Researcher: A tyrosine near the target's C-terminus offers an aromatic ring beside a valine and an isoleucine. The target is the spider toxin U19-ctenitoxin-Pn1a: QWIPGQSCTNADCGEGQCCTGGSYNRHCQSLSDDGKPCQRPNKYDEYKFGCPCKEGLMCQVINYCQKK

The starting antibody Fv has heavy (HC) and light (LC) chains, each numbered sequentially: VH: EVQLVESGGGLVQPGGSLRLSCAASGFTITDYLIHWVRQAPGKGLEWVGWIDSDNGVADYADSVKGRFTISADTSKNTAYLQMNSLRAEDTAVYYCARPEELDFYWGQGTLVTVSS VL: DIQMTQSPSSLSASVGDRVTITCRASQDIDSYLAWYQQKPGKAPKLLIYSADSLQSGVPSRFSGSGSGTDFTLTISSLQPEDFATYYCQQYYDIRLTFGQGTKVEIK

Here is the predicted structure of the unmutated complex.
Amino acid sequence: QWIPGQSCTNADCGEGQCCTGGSYNRHCQSLSDDGKPCQRPNKYDEYKFGCPCKEGLMCQVINYCQKK
Amino acid sequence: EVQLVESGGGLVQPGGSLRLSCAASGFTITDYLIHWVRQAPGKGLEWVGWIDSDNGVADYADSVKGRFTISADTSKNTAYLQMNSLRAEDTAVYYCARPEELDFYWGQGTLVTVSS
Amino acid sequence: DIQMTQSPSSLSASVGDRVTITCRASQDIDSYLAWYQQKPGKAPKLLIYSADSLQSGVPSRFSGSGSGTDFTLTISSLQPEDFATYYCQQYYDIRLTFGQGTKVEIK
């Protein structure tokens, strides 16, 4: 269970969320919708400026979510 | 402040090789794909390729595949474009670019001239 | 690679004119198309993404339409600062491609 104001990991976040943000503002954020900015999945599952896309979408090479 | 600085351009003979550098600051290059885009004098934009420096995967436009290689040195926060078997039609200003929310940050470019 | 073909290659227009530029993709790209403006010596500037969505800070005289293979950028009332070259770009495929550009010149 994630508490606002604490650092997080992805496991701290609810379904459909990721842990993102900088060193002092780590927080849970919803996965990105079609046409919205995103951060591509990576091997560490660690995010800084956004989240991956919602199921059925992918974060493409210019960091927008789009249909598969 | 995000900056991308290209370097290494110059004059090279057809069939020659040249390596361009893209030095990044204000962000870590493993967090974003780095794209290379070129523009021949008086012509339009042409995408060259990208690299995912987190895993080393790259992809290329058909026009350069097999001749150009994109790589990165994450310890120097720098991407590279190795250009081999250069042709006159490769003459262009070469830019590196990083995605930004809904746009790109662009470098200022480095000119490559392929001429006898 | 997906080919993007723009029409016209150039046009001349007066301030206040309605300008329409078209872009055709060699295959269905859904709505994953962007329009950029580029002035000499400057980096391209994003105007429209997802075919019809206006980028923040871009004047409302710019609009985009289309899906599939046929796309249009419209400038409803051309302003002096709009004389530039315009590019479409598909991002449906991971191997990006641009149109050849449309130069908009003062008449």
């Amino acid at each position: 269970q994630w508490i606002p104001g604490q650092s997080c990991t992805n496991a701290d976040c609810g379904e459909g969320q990721c842990c993102t943000g900088g060193s002092y503002n780590r927080h849970c954020q919803s996965l990105s919708d079609d046409g919205k900015p995103c951060q591509r999945p990576n091997k560490y599952d660690e995010y800084k400026f956004g989240c991956p896309c919602k199921e059925g979408l992918m974060c493409q090479v210019i960091n927008y979510c789009q249909k598969k | 402040e995000v900056q991308l600085v290209e370097s290494g351009g110059g004059l090279v003979q057809p069939g020659g090789s040249l390596r361009l550098s893209c030095a990044a600051s204000g962000f870590t290059i493993t967090d974003y794909l780095i794209h290379w885009v070129r523009q021949a004098p008086g012509k339009g934009l042409e995408w060259v390729g990208w690299i995912d420096s987190d895993n080393g995967v790259a992809d290329y436009a058909d026009s350069v595949k097999g001749r150009f290689t994109i790589s990165a040195d994450t310890s120097k926060n720098t991407a590279y474009l190795q250009m081999n078997s250069l042709r006159a039609e490769d003459t262009a200003v070469y830019y590196c670019a990083r995605p930004e929310e809904l746009d790109f940050y662009w470098g200022q470019g480095t000119l490559v001239t392929v001429s006898s | 690679d997906i080919q993007m073909t723009q029409s016209p290659s150039s046009l001349s227009a007066s301030v206040g004119d309605r300008v329409t530029i078209t872009c055709r993709a060699s295959q269905d790209i859904d709505s994953y198309l962007a329009w950029y403006q580029q002035k000499p010596g400057k980096a391209p500037k994003l105007l429209i993404y997802s075919a019809d969505s206006l980028q923040s800070g871009v004047p409302s005289r710019f609009s985009g339409s289309g899906s599939g293979t046929d796309f249009t950028l419209t400038i409803s009332s051309l302003q002096p600062e709009d004389f530039a070259t315009y590019y479409c770009q598909q991002y449906y495929d991971i191997r990006l491609t641009f149109g050849q550009g449309t130069k908009v010149e003062i008449k």

Modeller: That tyrosine is target Tyr64. Every structure and binding effect here is computed, and none is measured.

Researcher: HC Leu33, in CDR-H1, rests against target Arg40 and Val61. What does L33V do?

Modeller: Predicted binding is essentially unchanged, so the starting antibody remains the working design. Valine keeps Val61 and loses Arg40, suggesting that the latter contact adds little.

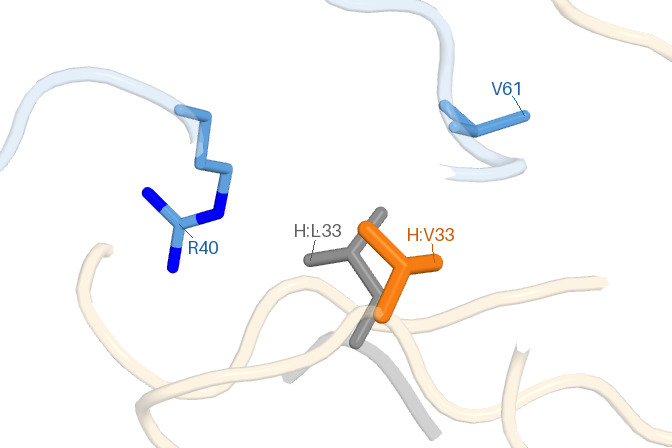
HC L33V near target Arg40 and Val61, with the old side chain gray, the new orange and the target blue. In every panel, a dashed line is a polar contact in that particular model; the text follows the consensus of the predictions, so the two can differ.

Researcher: LC Tyr91, in CDR-L3, touches target Ile62 and Tyr64, and its backbone hydrogen-bonds to Gln66. What about Y91F?

Modeller: It is predicted to diminish binding. Only a hydroxyl goes, but with no reliable pose the cause is unclear.

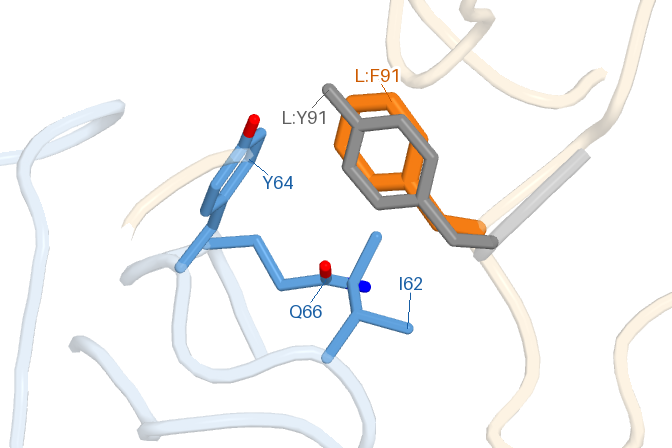
LC Y91F with target Ile62, Tyr64 and Gln66.

Researcher: LC Tyr49, a framework residue, lies against target Tyr64. How does Y49W fare?

Modeller: Binding is predicted to diminish sharply. No dependable pose emerges, though the larger indole may crowd Tyr64.

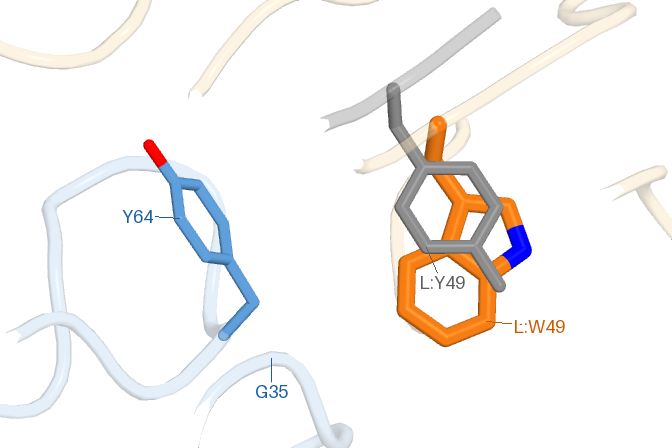
LC Y49W with target Gly35 and Tyr64.

Researcher: And LC L96M, where the CDR-L3 leucine meets target Val61 and Ile62?

Modeller: That replacement is predicted to diminish binding greatly. Its placement is uncertain; perhaps flexible methionine fits this hydrophobic pair less snugly than leucine.

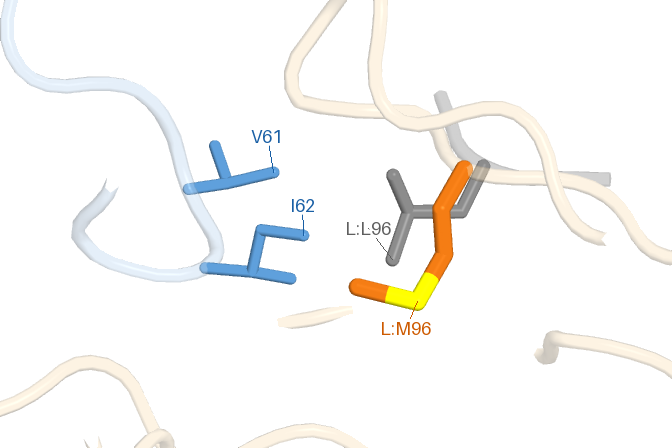
LC L96M with target Val61 and Ile62.

Researcher: Suppose LC Y32H, Y49L and Y92L come together. Tyr32 touches target Gln66 and bonds to Lys67's backbone, Tyr49 meets Tyr64, and Tyr92's backbone bonds to Gln66.

Modeller: Together they are predicted to diminish binding severely, leaving no trustworthy pose. Losing so much tyrosine surface may matter, but no single replacement can be blamed.

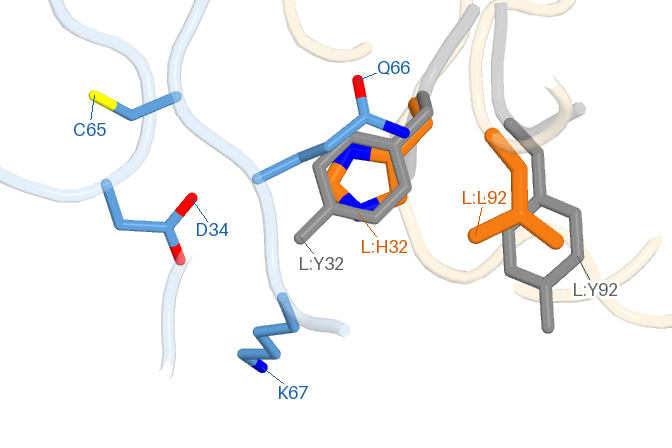
LC Y32H and Y92L with target Asp34, Gln66 and Lys67.

Researcher: What of HC D54N and L102I with LC I94A? Asp54 touches target Lys43, Leu102 contacts Pro37 and Tyr64 with a backbone bond to the latter, and Ile94 meets Val61.

Modeller: The design is predicted to diminish binding, and its pose is unresolved. Lost charge, altered branching or reduced cover for Val61 could each contribute.

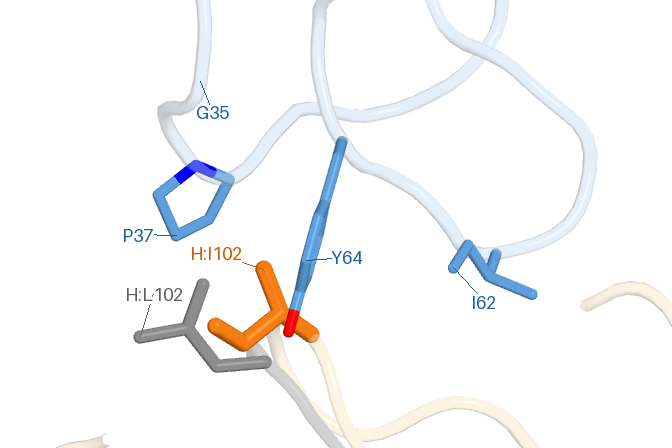
HC L102I with target Pro37, Ile62 and Tyr64.

Researcher: Consider LC D30G, Y32H and Y91F. Asp30 grazes target Lys67, Tyr32 engages Gln66 and Lys67, and Tyr91 meets Ile62, Tyr64 and Gln66.

Modeller: This combination is predicted to boost binding and becomes the working design. The pose shifts: LC His32 packs against and hydrogen-bonds to target Asp34 and Gly35, Phe91 adds Gly35 to its contacts, and Gly30 makes no lasting contact. HC Asp31 trades its Lys48 salt bridge for a backbone bond to Arg40, and HC Glu101 takes over Phe49 from HC Tyr32. Histidine, a compact hydrogen-bond donor, plausibly suits aspartate and an exposed backbone, but the credit belongs to the group.

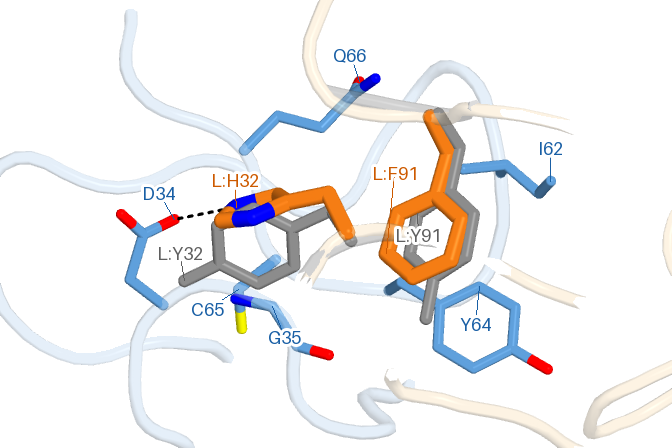
LC Y91F and Y32H with target Asp34, Gly35, Ile62 and Tyr64.

Researcher: HC Tyr32, in CDR-H1, now only brushes target Arg40. What happens with Y32T?

Modeller: It is predicted to diminish binding steeply, with no settled pose. So faint a contact does not explain that.

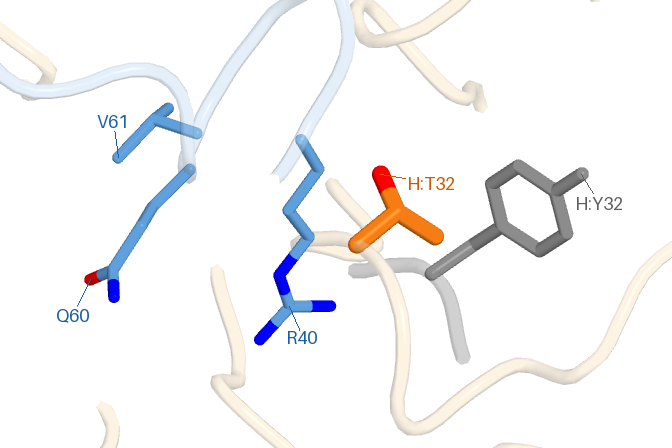
HC Y32T with target Arg40, Gln60 and Val61.

Researcher: HC Glu101, in CDR-H3, leans on target Phe49, and its backbone bonds to Asn63. And E101G?

Modeller: Binding is predicted to diminish heavily. The pose is uncertain, but glycine has no side chain for Phe49 and may loosen the loop.

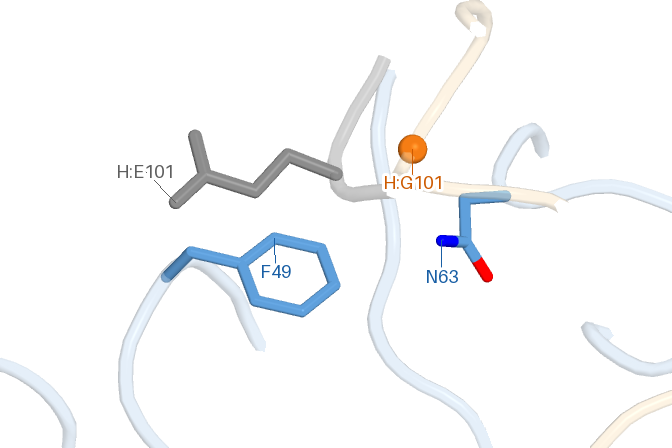
HC E101G with target Phe49 and Asn63.

Researcher: Take HC L102K with LC F91Y and I94W. Leu102 covers target Pro37 and Tyr64, Phe91 meets Gly35, Ile62, Tyr64 and Gln66, and Ile94 touches Val61.

Modeller: These are predicted to diminish binding greatly, and no credible pose results. Charge against nonpolar rings or bulk beside Val61 might be responsible, as might the restored hydroxyl.

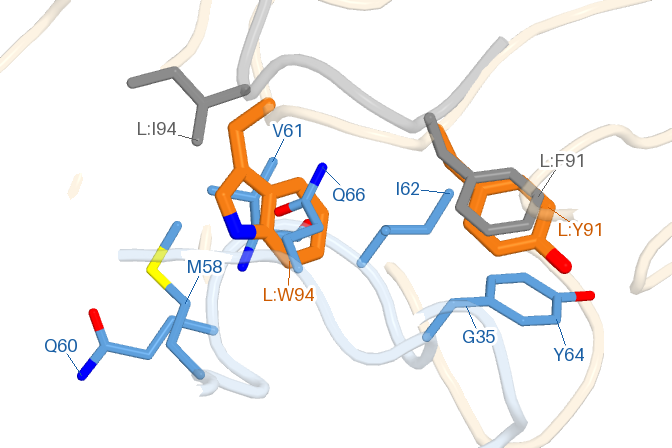
LC F91Y and I94W with target Gly35, Val61, Ile62 and Tyr64.

Researcher: What about LC F91H alone, where the ring sits against target Gly35, Ile62 and Tyr64?

Modeller: It is predicted to diminish binding sharply. Without a firm pose, I can only infer that a smaller, polar ring suits this nonpolar patch less well in this design.

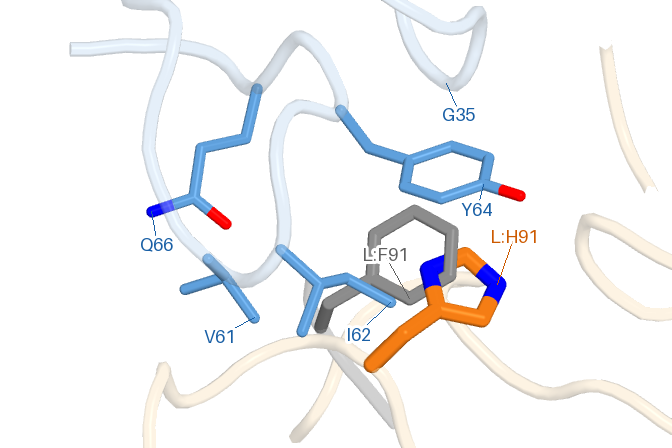
LC F91H with target Gly35, Ile62 and Tyr64.

Researcher: How do LC D93F, I94M and L96F fare? Asp93's backbone bonds to target Gln66, Ile94 touches Val61, and Leu96 skims Ile62 and Gln66.

Modeller: They are predicted to diminish binding greatly. Phe93 keeps the backbone bond, Met94 reaches Met58 as well as Val61, and Phe96 presses on Val61 and Ile62. HC His35, however, loses its packing against Val61, so the added bulk may displace a better fit.

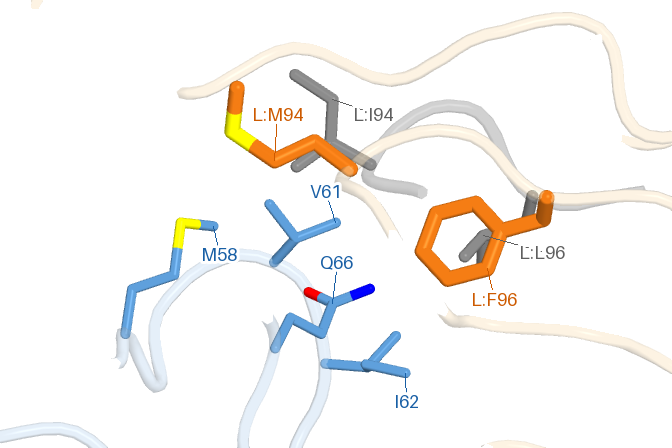
LC I94M and L96F with target Met58, Val61 and Ile62.

Researcher: HC Leu33 now contacts target Gln60 and Val61. What does L33V do here?

Modeller: Here it is predicted to boost binding, and it joins the working design. Valine keeps both contacts, while HC Asp52 gains a hydrogen bond to Gln60 and HC Asp31 loses its bond to Arg40. The shorter side chain may let Gln60 approach Asp52, an opportunity the starting pose perhaps lacks.

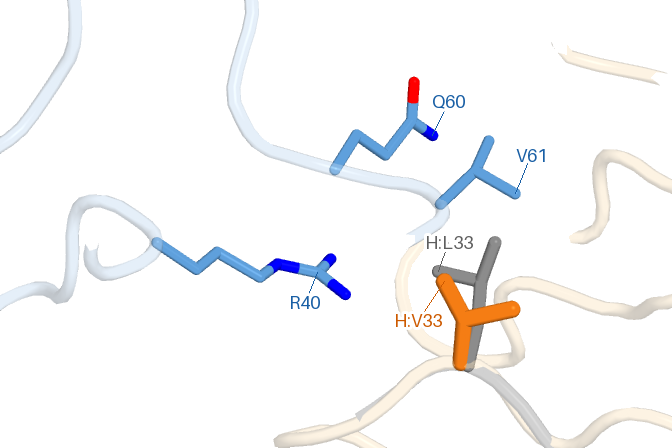
HC L33V with target Arg40, Gln60 and Val61.

Researcher: What about HC T28L and D54I with LC F91H? Thr28 has no stable target contact, Asp54 grazes Arg40, and Phe91 meets Gly35, Ile62, Tyr64 and Gln66.

Modeller: Binding is predicted to diminish severely. The pose moves, with Leu28 brushing target Lys48, Ile54 meeting Asn42 and Tyr44, and His91 leaving Gly35 while adding bonds to Gln60 and Tyr64. HC Val33 and Asp52 lose Gln60, and HC Glu101 loses Phe49, which probably outweighs the gains.

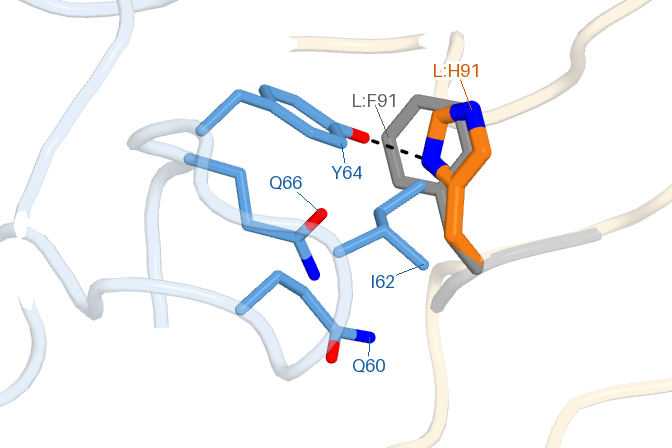
LC F91H with target Gln60, Ile62, Tyr64 and Gln66.

Researcher: And HC Y32T and D54I with LC F91H? Both HC residues skim target Arg40, and Phe91 has the same neighbours as before.

Modeller: This design is predicted to leave binding about level, so the working design stands. Thr32 and Ile54 still skim Arg40. His91 keeps Ile62, Tyr64 and Gln66 but loses Gly35, and LC His32 loses its Gly35 bond. Y32T and F91H each fare very poorly alone, so context evidently matters in a way these contacts don't explain.

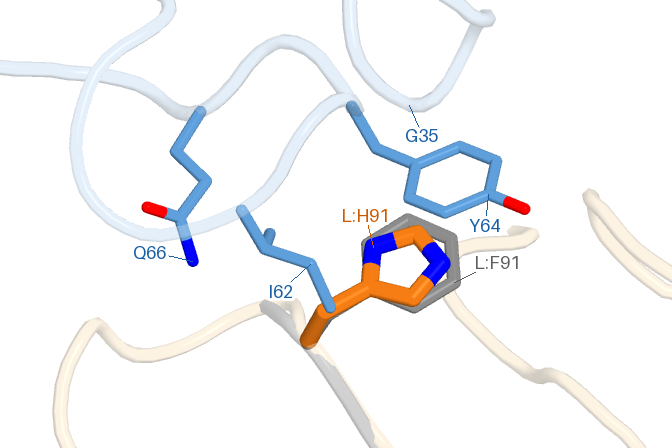
LC F91H with target Gly35, Ile62, Tyr64 and Gln66.

Researcher: Consider HC W50M with LC H32I and F91L. Trp50 covers target Val61, His32 bonds to Asp34 and Gly35, and Phe91 sits against Gly35, Ile62 and Tyr64.

Modeller: They are predicted to diminish binding greatly, with no reliable pose. Each removes a ring, and isoleucine's side chain cannot hydrogen-bond to Asp34, but their effects are inseparable.

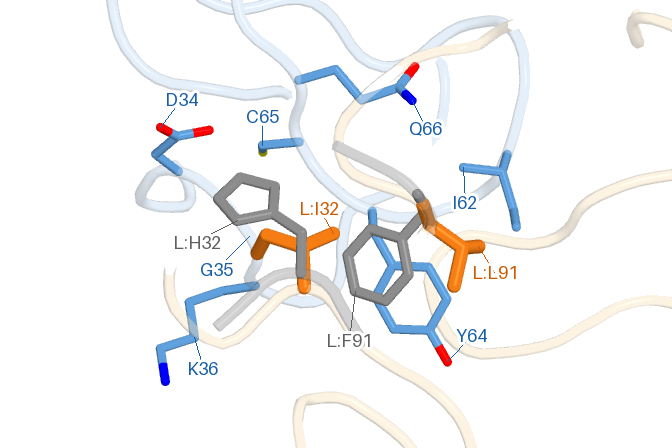
LC H32I and F91L with target Asp34, Gly35, Ile62 and Tyr64.

Researcher: Which design is best overall?

Modeller: The one carrying HC L33V with LC D30G, Y32H and Y91F. It is predicted to bind far better than the start, with moderate confidence in its interface: VH: EVQLVESGGGLVQPGGSLRLSCAASGFTITDYVIHWVRQAPGKGLEWVGWIDSDNGVADYADSVKGRFTISADTSKNTAYLQMNSLRAEDTAVYYCARPEELDFYWGQGTLVTVSS VL: DIQMTQSPSSLSASVGDRVTITCRASQDIGSHLAWYQQKPGKAPKLLIYSADSLQSGVPSRFSGSGSGTDFTLTISSLQPEDFATYYCQQFYDIRLTFGQGTKVEIK

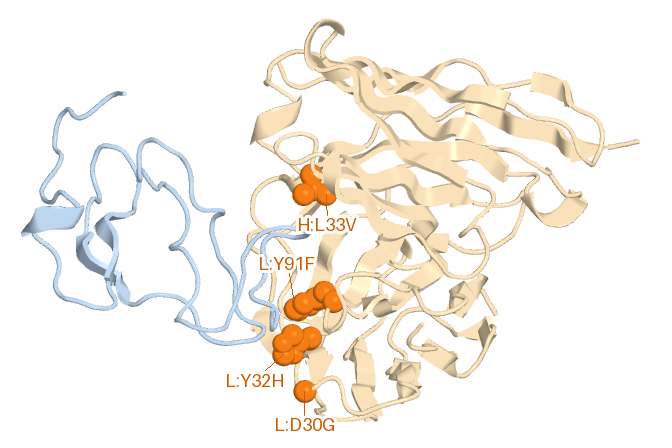
The final complex, with the target pale blue, the binder pale orange and side chains differing from the start as orange spheres.

Researcher: So what does this target want?

Modeller: The predictions favor a close hydrophobic fit around target Val61, Ile62 and Tyr64. HC Val33, His35 and Trp50 surround Val61 along with LC Ile94. Ile62 takes the rings of HC Phe104 and LC Phe91, while Tyr64 and Pro37 take HC Leu102 and LC Tyr49.

Around that core, they favor polar partners: LC His32 for target Asp34 and Gly35, and acidic HC Asp52 for Gln60 and a salt bridge with Arg40. HC Glu101 supplies a long side chain for Phe49, and backbone bonds from both CDR3 loops hold Asn63, Tyr64 and Gln66.

They disfavor tryptophan at LC 49, methionine at LC 96, glycine at HC 101 and added bulk across CDR-L3. Preferences at LC 91, HC 32 and HC 33 depend on the rest of the design, so each replacement needs judging in context.